User: The target is 5-formyltetrahydrofolate cyclo-ligase from Terasakiella, possibly one domain of it: MLDLDDQKAQLRTKMLFKRKSISLSGQDVRLKETFFSTDLFTDYKKVAAYWPMAGELDVRALLHALSAEGRTCALPIVKKKHAPLVFLHWQTGDVLIKGAHGTQQPEPSVAELIPDLALVPLLGFDQKGGRLGFGGGYYDRTLEAYPQIKTIGVAFDEQEVDHIPMDVFDQKMDWILTPTRVIEIQEES

The starting binder is a nanobody: QLQLVESGGGLVQAGGSLRLSCTASGFKILMGWFRQGPGKEREFVASINKLGSRTNYADSVKGRFTISRDNAKNTLYLQMNSLKSEDTAVYYCAATNVYYPESVLPPSLMDYWGKGTRVTVSS

Predicted complex (target, then binder):
Amino acid sequence: MLDLDDQKAQLRTKMLFKRKSISLSGQDVRLKETFFSTDLFTDYKKVAAYWPMAGELDVRALLHALSAEGRTCALPIVKKKHAPLVFLHWQTGDVLIKGAHGTQQPEPSVAELIPDLALVPLLGFDQKGGRLGFGGGYYDRTLEAYPQIKTIGVAFDEQEVDHIPMDVFDQKMDWILTPTRVIEIQEES
Amino acid sequence: QLQLVESGGGLVQAGGSLRLSCTASGFKILMGWFRQGPGKEREFVASINKLGSRTNYADSVKGRFTISRDNAKNTLYLQMNSLKSEDTAVYYCAATNVYYPESVLPPSLMDYWGKGTRVTVSS
């Protein structure tokens, strides 16, 4: 009988393998187009995104468009192990340096900010806003510390599953954005 | 559970106008109108996003029908002008939690349905 952590680990392995077969061609542009096709996000002026690792859905076309539109953009860093993420200002043209685990991030001296909207990477999602992350818990700690941040789980359509195992500390997304749709997550009974 | 209740249907002469209403217990990311004519499959008529900034229409109704919403009253409207006999149908209010950017939506994408209101256009 698997406990919750074992269920998540098994699902992560399955979803990482599944992700290898997903076509990446044109998904970045379609994601951008879908994001801007709705008016849901026009009032969020401080937008955090992630810089994609290999295999992640590439949000850079969207991030550059937000910067060009004049929004305040930010990228996350791990400043302290087991703590909330810190978001550092970023705009098109900024130099990025190599961070922990091969991530790209702004220089540490760059201004910090607290976003009002965050694009959150994931390995799997469900229609109830469950998100399967990479296991570090950083976004969950961040959203617990800053519950005012609204979240968009960014996903390929193929990353939908029927059910994400969730404990009481796991944070649900407010929306899911894929190249083809936006799912609004209902806080429901 | 979302409740959708249509009203405003009736008998109208060709060239006339009607306004349909749909009272909702809450709005979803995408709301719309569908219709089912005699002997036909249910088909898309119009859709509107949650904030009302984006609308889509079936080609057969563009320029004649206008979808709108009143957030204070949780009411969705369909203003139907220049009605034709082929507009005769039962009109359904529908909703989904999923926004699709496509201009025409199959009924299978909708999660919630009203019971419908009948519109008859006489010649």

Where do they meet?

Model: The site combines a mostly helical target stretch around Ser37, Thr38 and Leu40, including the loop residue Asp39, with a strand from Arg181 to Glu184. The nanobody's second binding loop, CDR2, mainly faces the helical stretch, while CDR1 and CDR3 touch both parts. Numbering is sequential along each chain, not by an antibody scheme. Every structure and binding outcome here is computed rather than measured.

User: Can the Arg54Thr mutant out-bind the starting design?

Model: No, it is predicted to fall far short. Binder Arg54, in CDR2, lies against target Ser37 and hydrogen-bonds to the backbone of Phe36 and Ser37. With threonine, no reliable binding arrangement emerges, perhaps because the short side chain cannot reach that backbone. The start remains the working design.

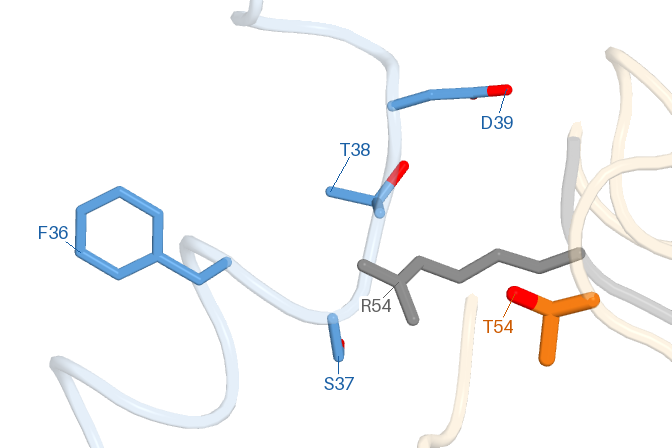
Arg54Thr near target Phe36 and Ser37, with the old side chain gray, the new one orange and target residues blue. Here and below, any dashes link polar atoms that lie close in one sampled model; only those that persist from model to model count as bonds in the text.

User: Does Arg54Gly retain less affinity than the working design?

Model: Yes, it is predicted to retain far less. Glycine removes the side chain that reaches target Phe36 and Ser37, and the binder's placement becomes uncertain. Extra loop flexibility may add to the cost.

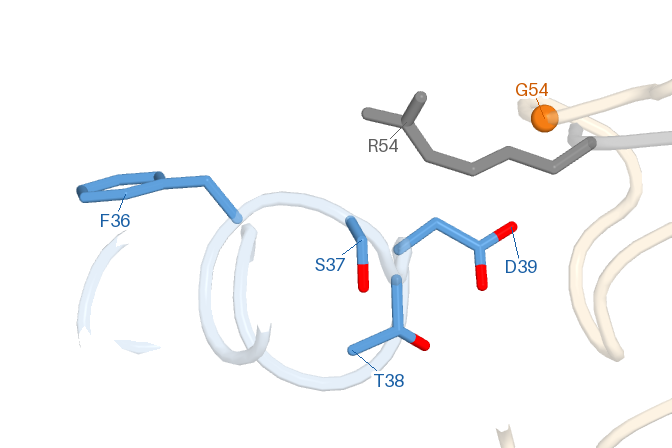
Arg54Gly beside target Phe36 through Asp39.

User: If you tried Tyr99Asn, what outcome would you anticipate?

Model: A large decline in predicted binding. Binder Tyr99, in CDR3, bridges the site: it rests on target Ser37 and Thr38, hydrogen-bonds to the Ser37 backbone, and pairs backbone to backbone with Val182. The mutant has no dependable pose, suggesting that a small amide cannot replace the ring's broad surface.

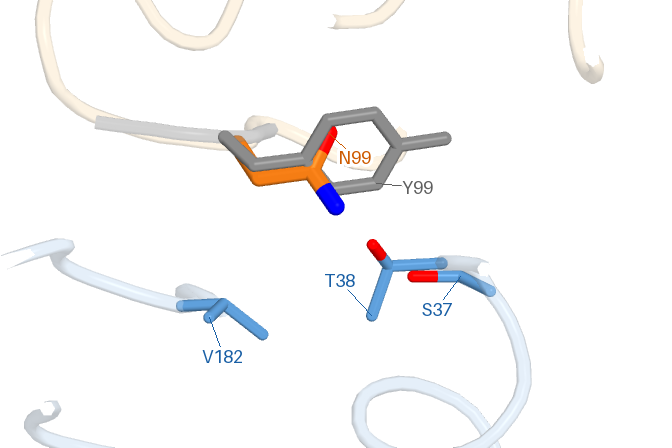
Tyr99Asn with target Ser37, Thr38 and Val182.

User: If the working design acquires Arg54Lys, which way would binding move?

Model: Probably nowhere; the prediction stays flat. Lysine keeps the hydrogen bond to the target's Ser37 backbone, loses the one to Phe36, and lies along Ser37 and Thr38. A long, positively charged donor seems to suit this spot. Arginine stays.

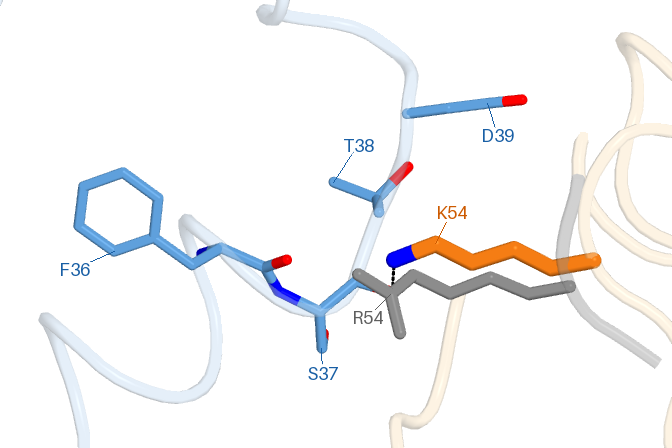
Arg54Lys alongside target Phe36, Ser37 and Thr38.

User: Evaluate Asn97His: better binder, worse binder, or equivalent?

Model: Better binder, as modelled. This CDR3 position keeps its backbone pairing with target Glu184 and its contact with Gln186, but trades a hydrogen bond to Gln186 for one to Gln127. The larger polar ring may span these target loops better. Binder Leu51 also gains a backbone hydrogen bond to target Asp39. His97 joins the working design.

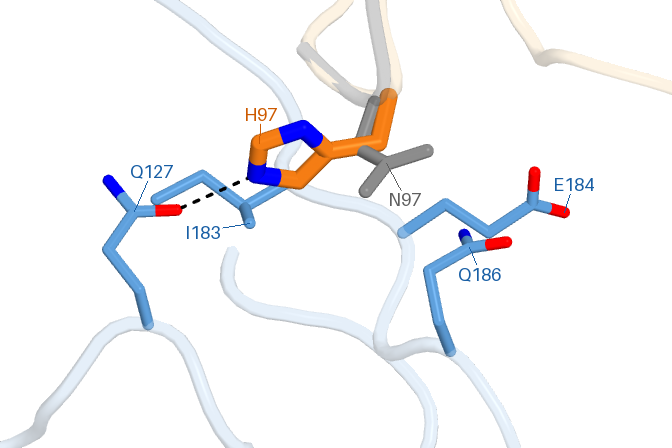
Asn97His among target Gln127, Glu184 and Gln186.

User: Can Pro101Asn out-bind that design?

Model: No, the predictions tie. Binder Pro101, in CDR3, only grazes target Thr34, Ser37 and Thr180, whereas asparagine hydrogen-bonds to Thr34 and pairs with the Thr180 backbone. The target's Ser37 backbone also gains a bond from binder Asn49 and loses one from Arg54. The gains may merely offset that loss and the loss of proline's rigidity. Proline stays.

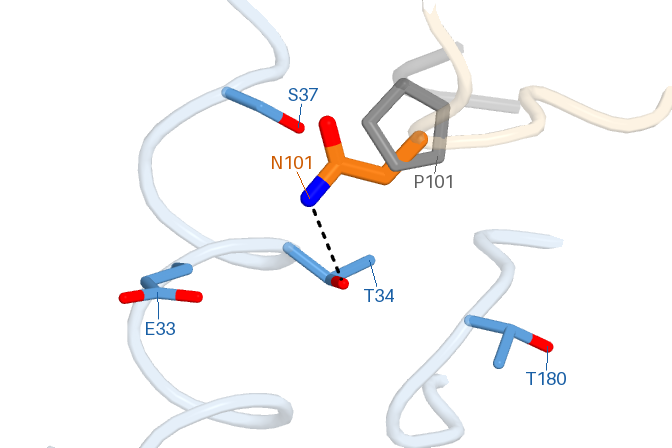
Pro101Asn near target Thr34, Ser37 and Thr180.

User: Does Tyr99Gln retain less affinity than the working design?

Model: Yes, far less is expected. The ring lying on target Ser37 and Thr38 is gone, and no convincing complex forms. Glutamine is longer than asparagine yet also falls far behind, which points to a need for aromatic bulk.

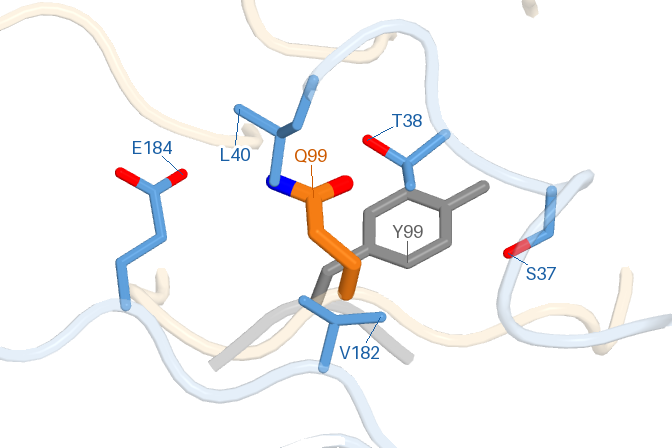
Tyr99Gln with target Ser37, Thr38 and Val182.

User: What would you anticipate from Ile29Leu?

Model: A decline in computed binding. Binder Ile29, in CDR1, nestles against target Leu40, Val182 and Glu184, while leucine here only brushes Glu184. The two are similarly hydrophobic, so their different branching probably changes the fit in this design. Isoleucine stays.

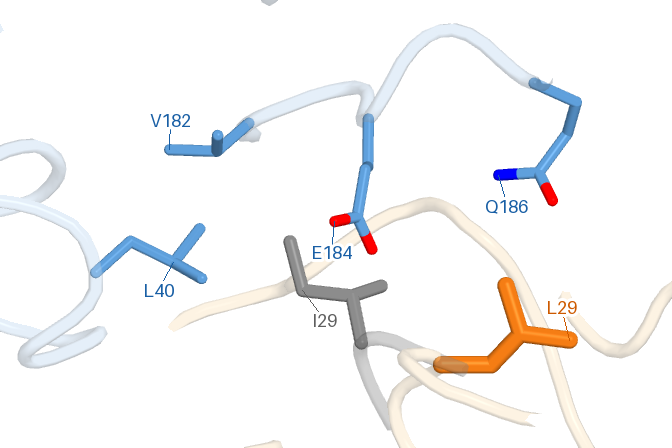
Ile29Leu facing target Leu40, Val182 and Glu184.

User: Suppose the working design acquires Gly52Arg and His97Ile. Which direction would binding move?

Model: Sharply downward, by prediction. Binder Gly52, in CDR2, hydrogen-bonds through its backbone to target Asp39, and His97 bonds to target Gln127 and Glu184. The mutant cannot be placed reliably. Arginine may crowd the loop, and isoleucine's side chain cannot hydrogen-bond, but their effects cannot be separated. Neither is kept.

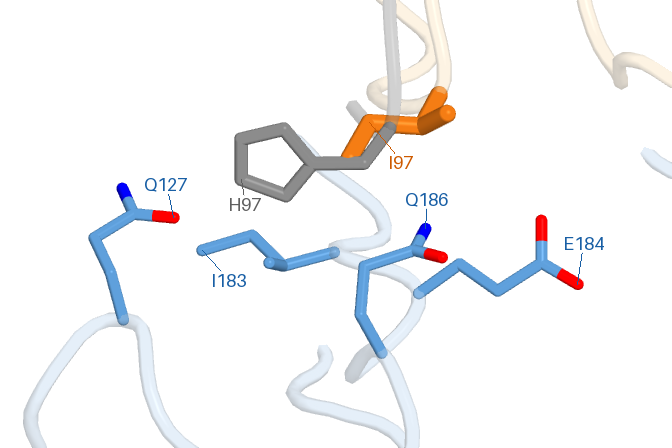
His97Ile beside target Gln127, Glu184 and Gln186.

User: Evaluate Lys50Arg: better, worse, or equivalent?

Model: A better predicted binder. Binder Lys50, in CDR2, touches target Leu40 and forms a salt bridge with Glu184. Arginine keeps the Leu40 contact but bridges to Asp39 and Asp43 instead, also bonding to the Asp39 backbone. Its broad charged group plausibly serves these neighbouring acids at once.

Elsewhere, binder Ile29 trades its packing against target Leu40 and Glu184 for a backbone hydrogen bond to Glu184, and binder Asn49 gains a bond to the target's Ser37 backbone. Arg50 is carried forward.

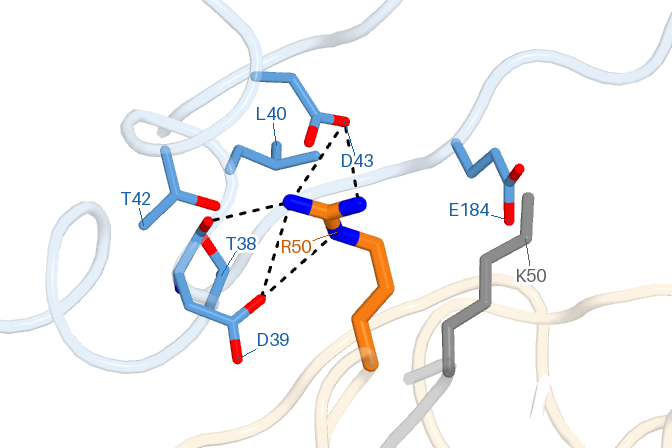
Lys50Arg among target Asp39, Leu40, Asp43 and Glu184.

User: Can a mutant with Ile29Leu and Tyr99Phe out-bind the working design?

Model: Yes, it is predicted to. Binder Ile29 touches target Thr38 and Val182 at this stage; leucine fits against Leu40, Val182 and Glu184, keeping the backbone bond to Glu184. Phenylalanine gives up tyrosine's hydrogen bonds to target Ser37 but preserves the ring contacts and the Val182 backbone pairing. Binder Arg54 gains a hydrogen bond to target Ser37, and binder His97 one to target Gln127.

Both mutations are kept, and neither can take sole credit. Since leucine alone does worse in the earlier design, its fit apparently depends on Arg50, Phe99 or both.

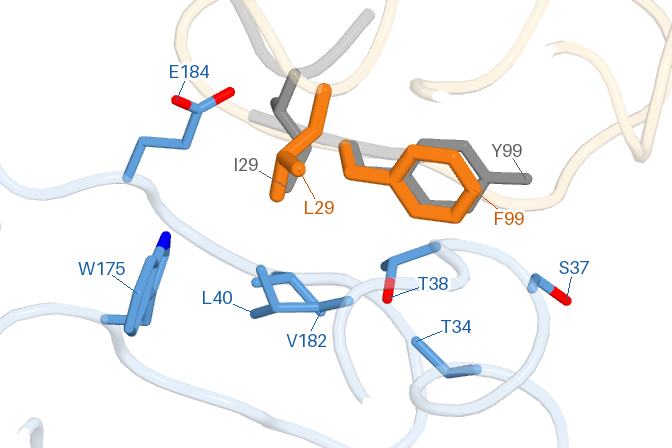
Tyr99Phe and Ile29Leu with target Ser37, Thr38, Leu40, Val182 and Glu184.

User: Does Arg54Ile with Val98Thr retain less affinity than this design?

Model: Yes, it retains less in the prediction. Isoleucine still touches target Ser37 but loses arginine's hydrogen bond to it. In CDR3, binder Val98 lies against target Arg181 and Ile183, while the more polar threonine keeps only Arg181. The bonds from binder Leu29 to target Glu184 and from binder His97 to target Gln127 also disappear. Either mutation could contribute, and neither is adopted.

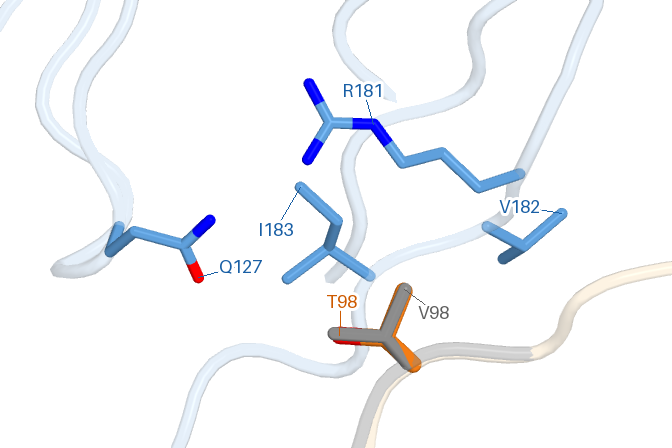
Val98Thr next to target Arg181 and Ile183.

User: If you tried Met110Phe, what would you expect?

Model: Essentially no change in predicted binding. Neither residue at this position late in CDR3 makes lasting contact with the target, which probably explains the indifference. Methionine stays.

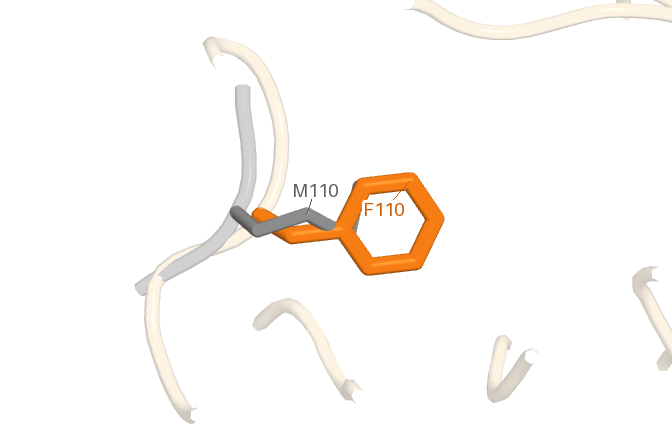
Met110Phe, with no target residue close enough to draw.

User: With Leu51Pro and Met110Phe together, where would binding go?

Model: Far downward, as computed. Binder Leu51, in CDR2, touches target Asp39 and hydrogen-bonds to it through the backbone, while Met110 has no regular partner. The mutant finds no trustworthy pose. Because Met110Phe alone is neutral, proline is the likelier cause.

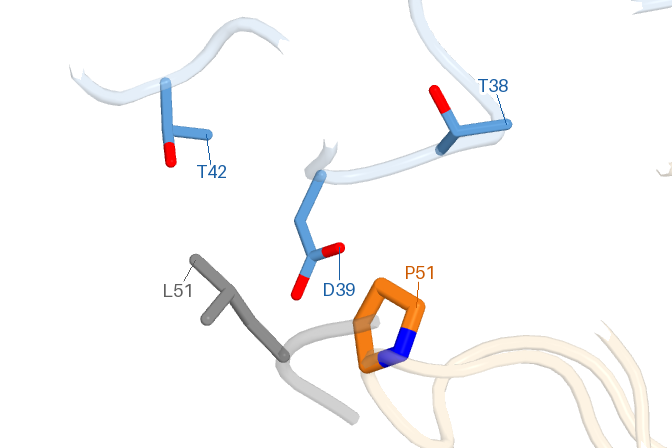
Leu51Pro near target Thr38, Asp39 and Thr42.

User: Evaluate Lys28Pro with Pro101Asn: better, worse, or equivalent?

Model: A much worse predicted binder. Binder Lys28, in CDR1, skims target Glu184 and Gln186, and proline there makes no consistent contact. Asn101 exchanges proline's contact with target Thr34 for backbone pairing with Thr180. Binder Arg50 and His97 gain links to target Glu184 and Gln186, respectively, but binder Leu29 loses its backbone bond to Glu184, and binder Asn49 its bonds to Ser37 and Asp39.

Pro101Asn is neutral in an earlier design, so Pro28 may be distorting CDR1, though no mutant isolates it. Both are left out.

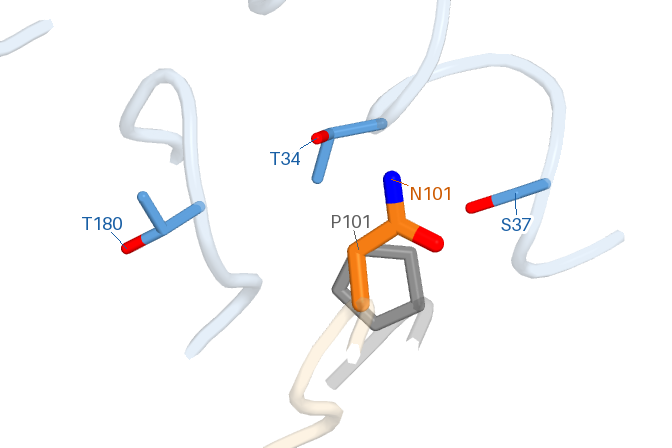
Pro101Asn beside target Thr34, Ser37 and Thr180.

User: Can Arg54Ile alone out-bind the working design?

Model: No, it falls far short in the prediction. Isoleucine's side chain cannot replace arginine's hydrogen bond to target Ser37, and the binder has no well-defined placement. The contacts do not explain why the decline is milder with Val98Thr alongside.

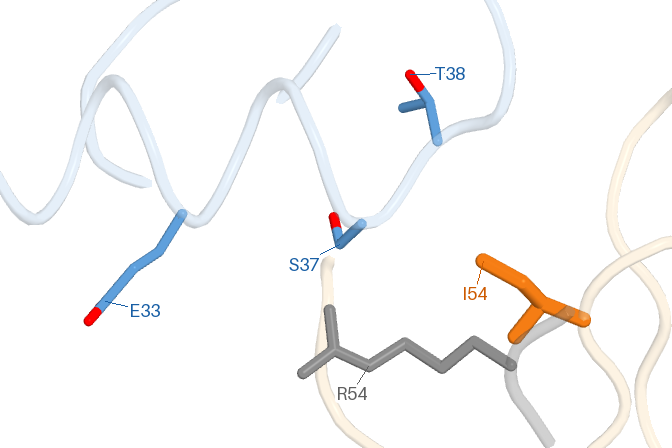
Arg54Ile near target Glu33, Ser37 and Thr38.

User: Does Leu51Pro alone retain less affinity?

Model: Yes, much less is predicted, and no credible complex emerges. Proline lacks the backbone NH with which Leu51 probably bonds to target Asp39, and it may also bend the loop unfavourably. It is enough by itself to account for the decline when paired with Met110Phe.

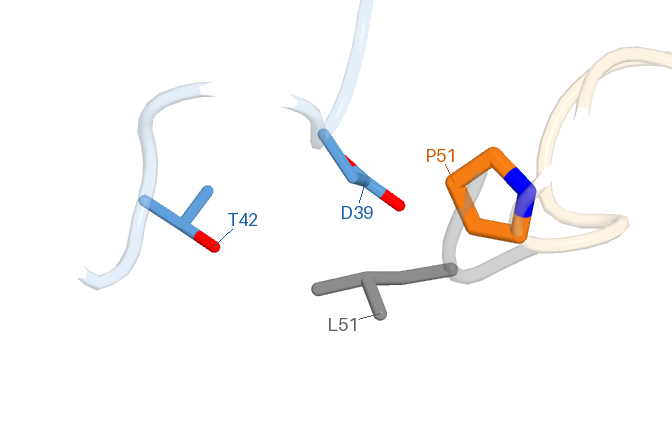
Leu51Pro with target Asp39 and Thr42.

User: Which design comes out best overall?

Model: The one carrying Ile29Leu, Lys50Arg, Asn97His and Tyr99Phe: QLQLVESGGGLVQAGGSLRLSCTASGFKLLMGWFRQGPGKEREFVASINRLGSRTNYADSVKGRFTISRDNAKNTLYLQMNSLKSEDTAVYYCAATHVFYPESVLPPSLMDYWGKGTRVTVSS

It is predicted to bind far better than the start, with moderate confidence in the modelled interface.

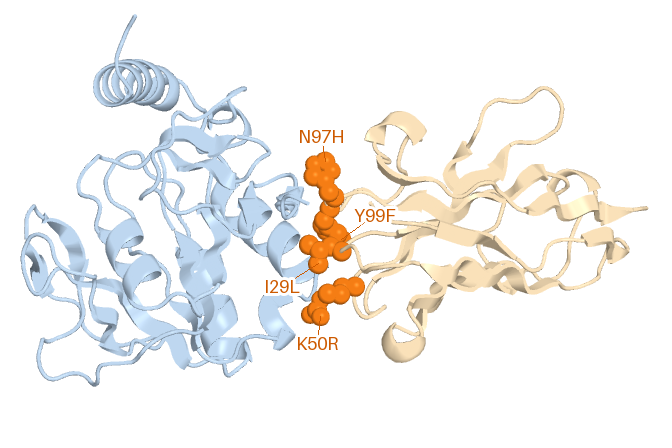
The whole final complex, with the target pale blue, the binder pale orange and side chains that differ from the start as orange spheres.

User: What does this target want from a binder?

Model: Along the helical stretch, the predictions favor hydrogen-bond donors and positive charge. Binder Arg50 engages target Asp39, Thr42 and Asp43, while binder Asn49, Ser53 and the Leu51 backbone also bond to Asp39. Binder position 54 does best with arginine or lysine reaching target Ser37.

Along the strand, they favor backbone pairing from binder positions 97 and 99, with His97 reaching target Gln127 and Val98 covering target Arg181 and Ile183. Between the two parts, binder position 99 wants an aromatic ring, apparently without needing a hydroxyl, and position 29 suits a hydrophobic side chain whose best shape depends on its neighbours.

The predictions argue against proline at binder position 51, glycine, threonine or isoleucine at 54, and amides at 99. Pro28, Arg52, Ile97 and Thr98 appear only in losing pairs, so their individual effects remain uncertain.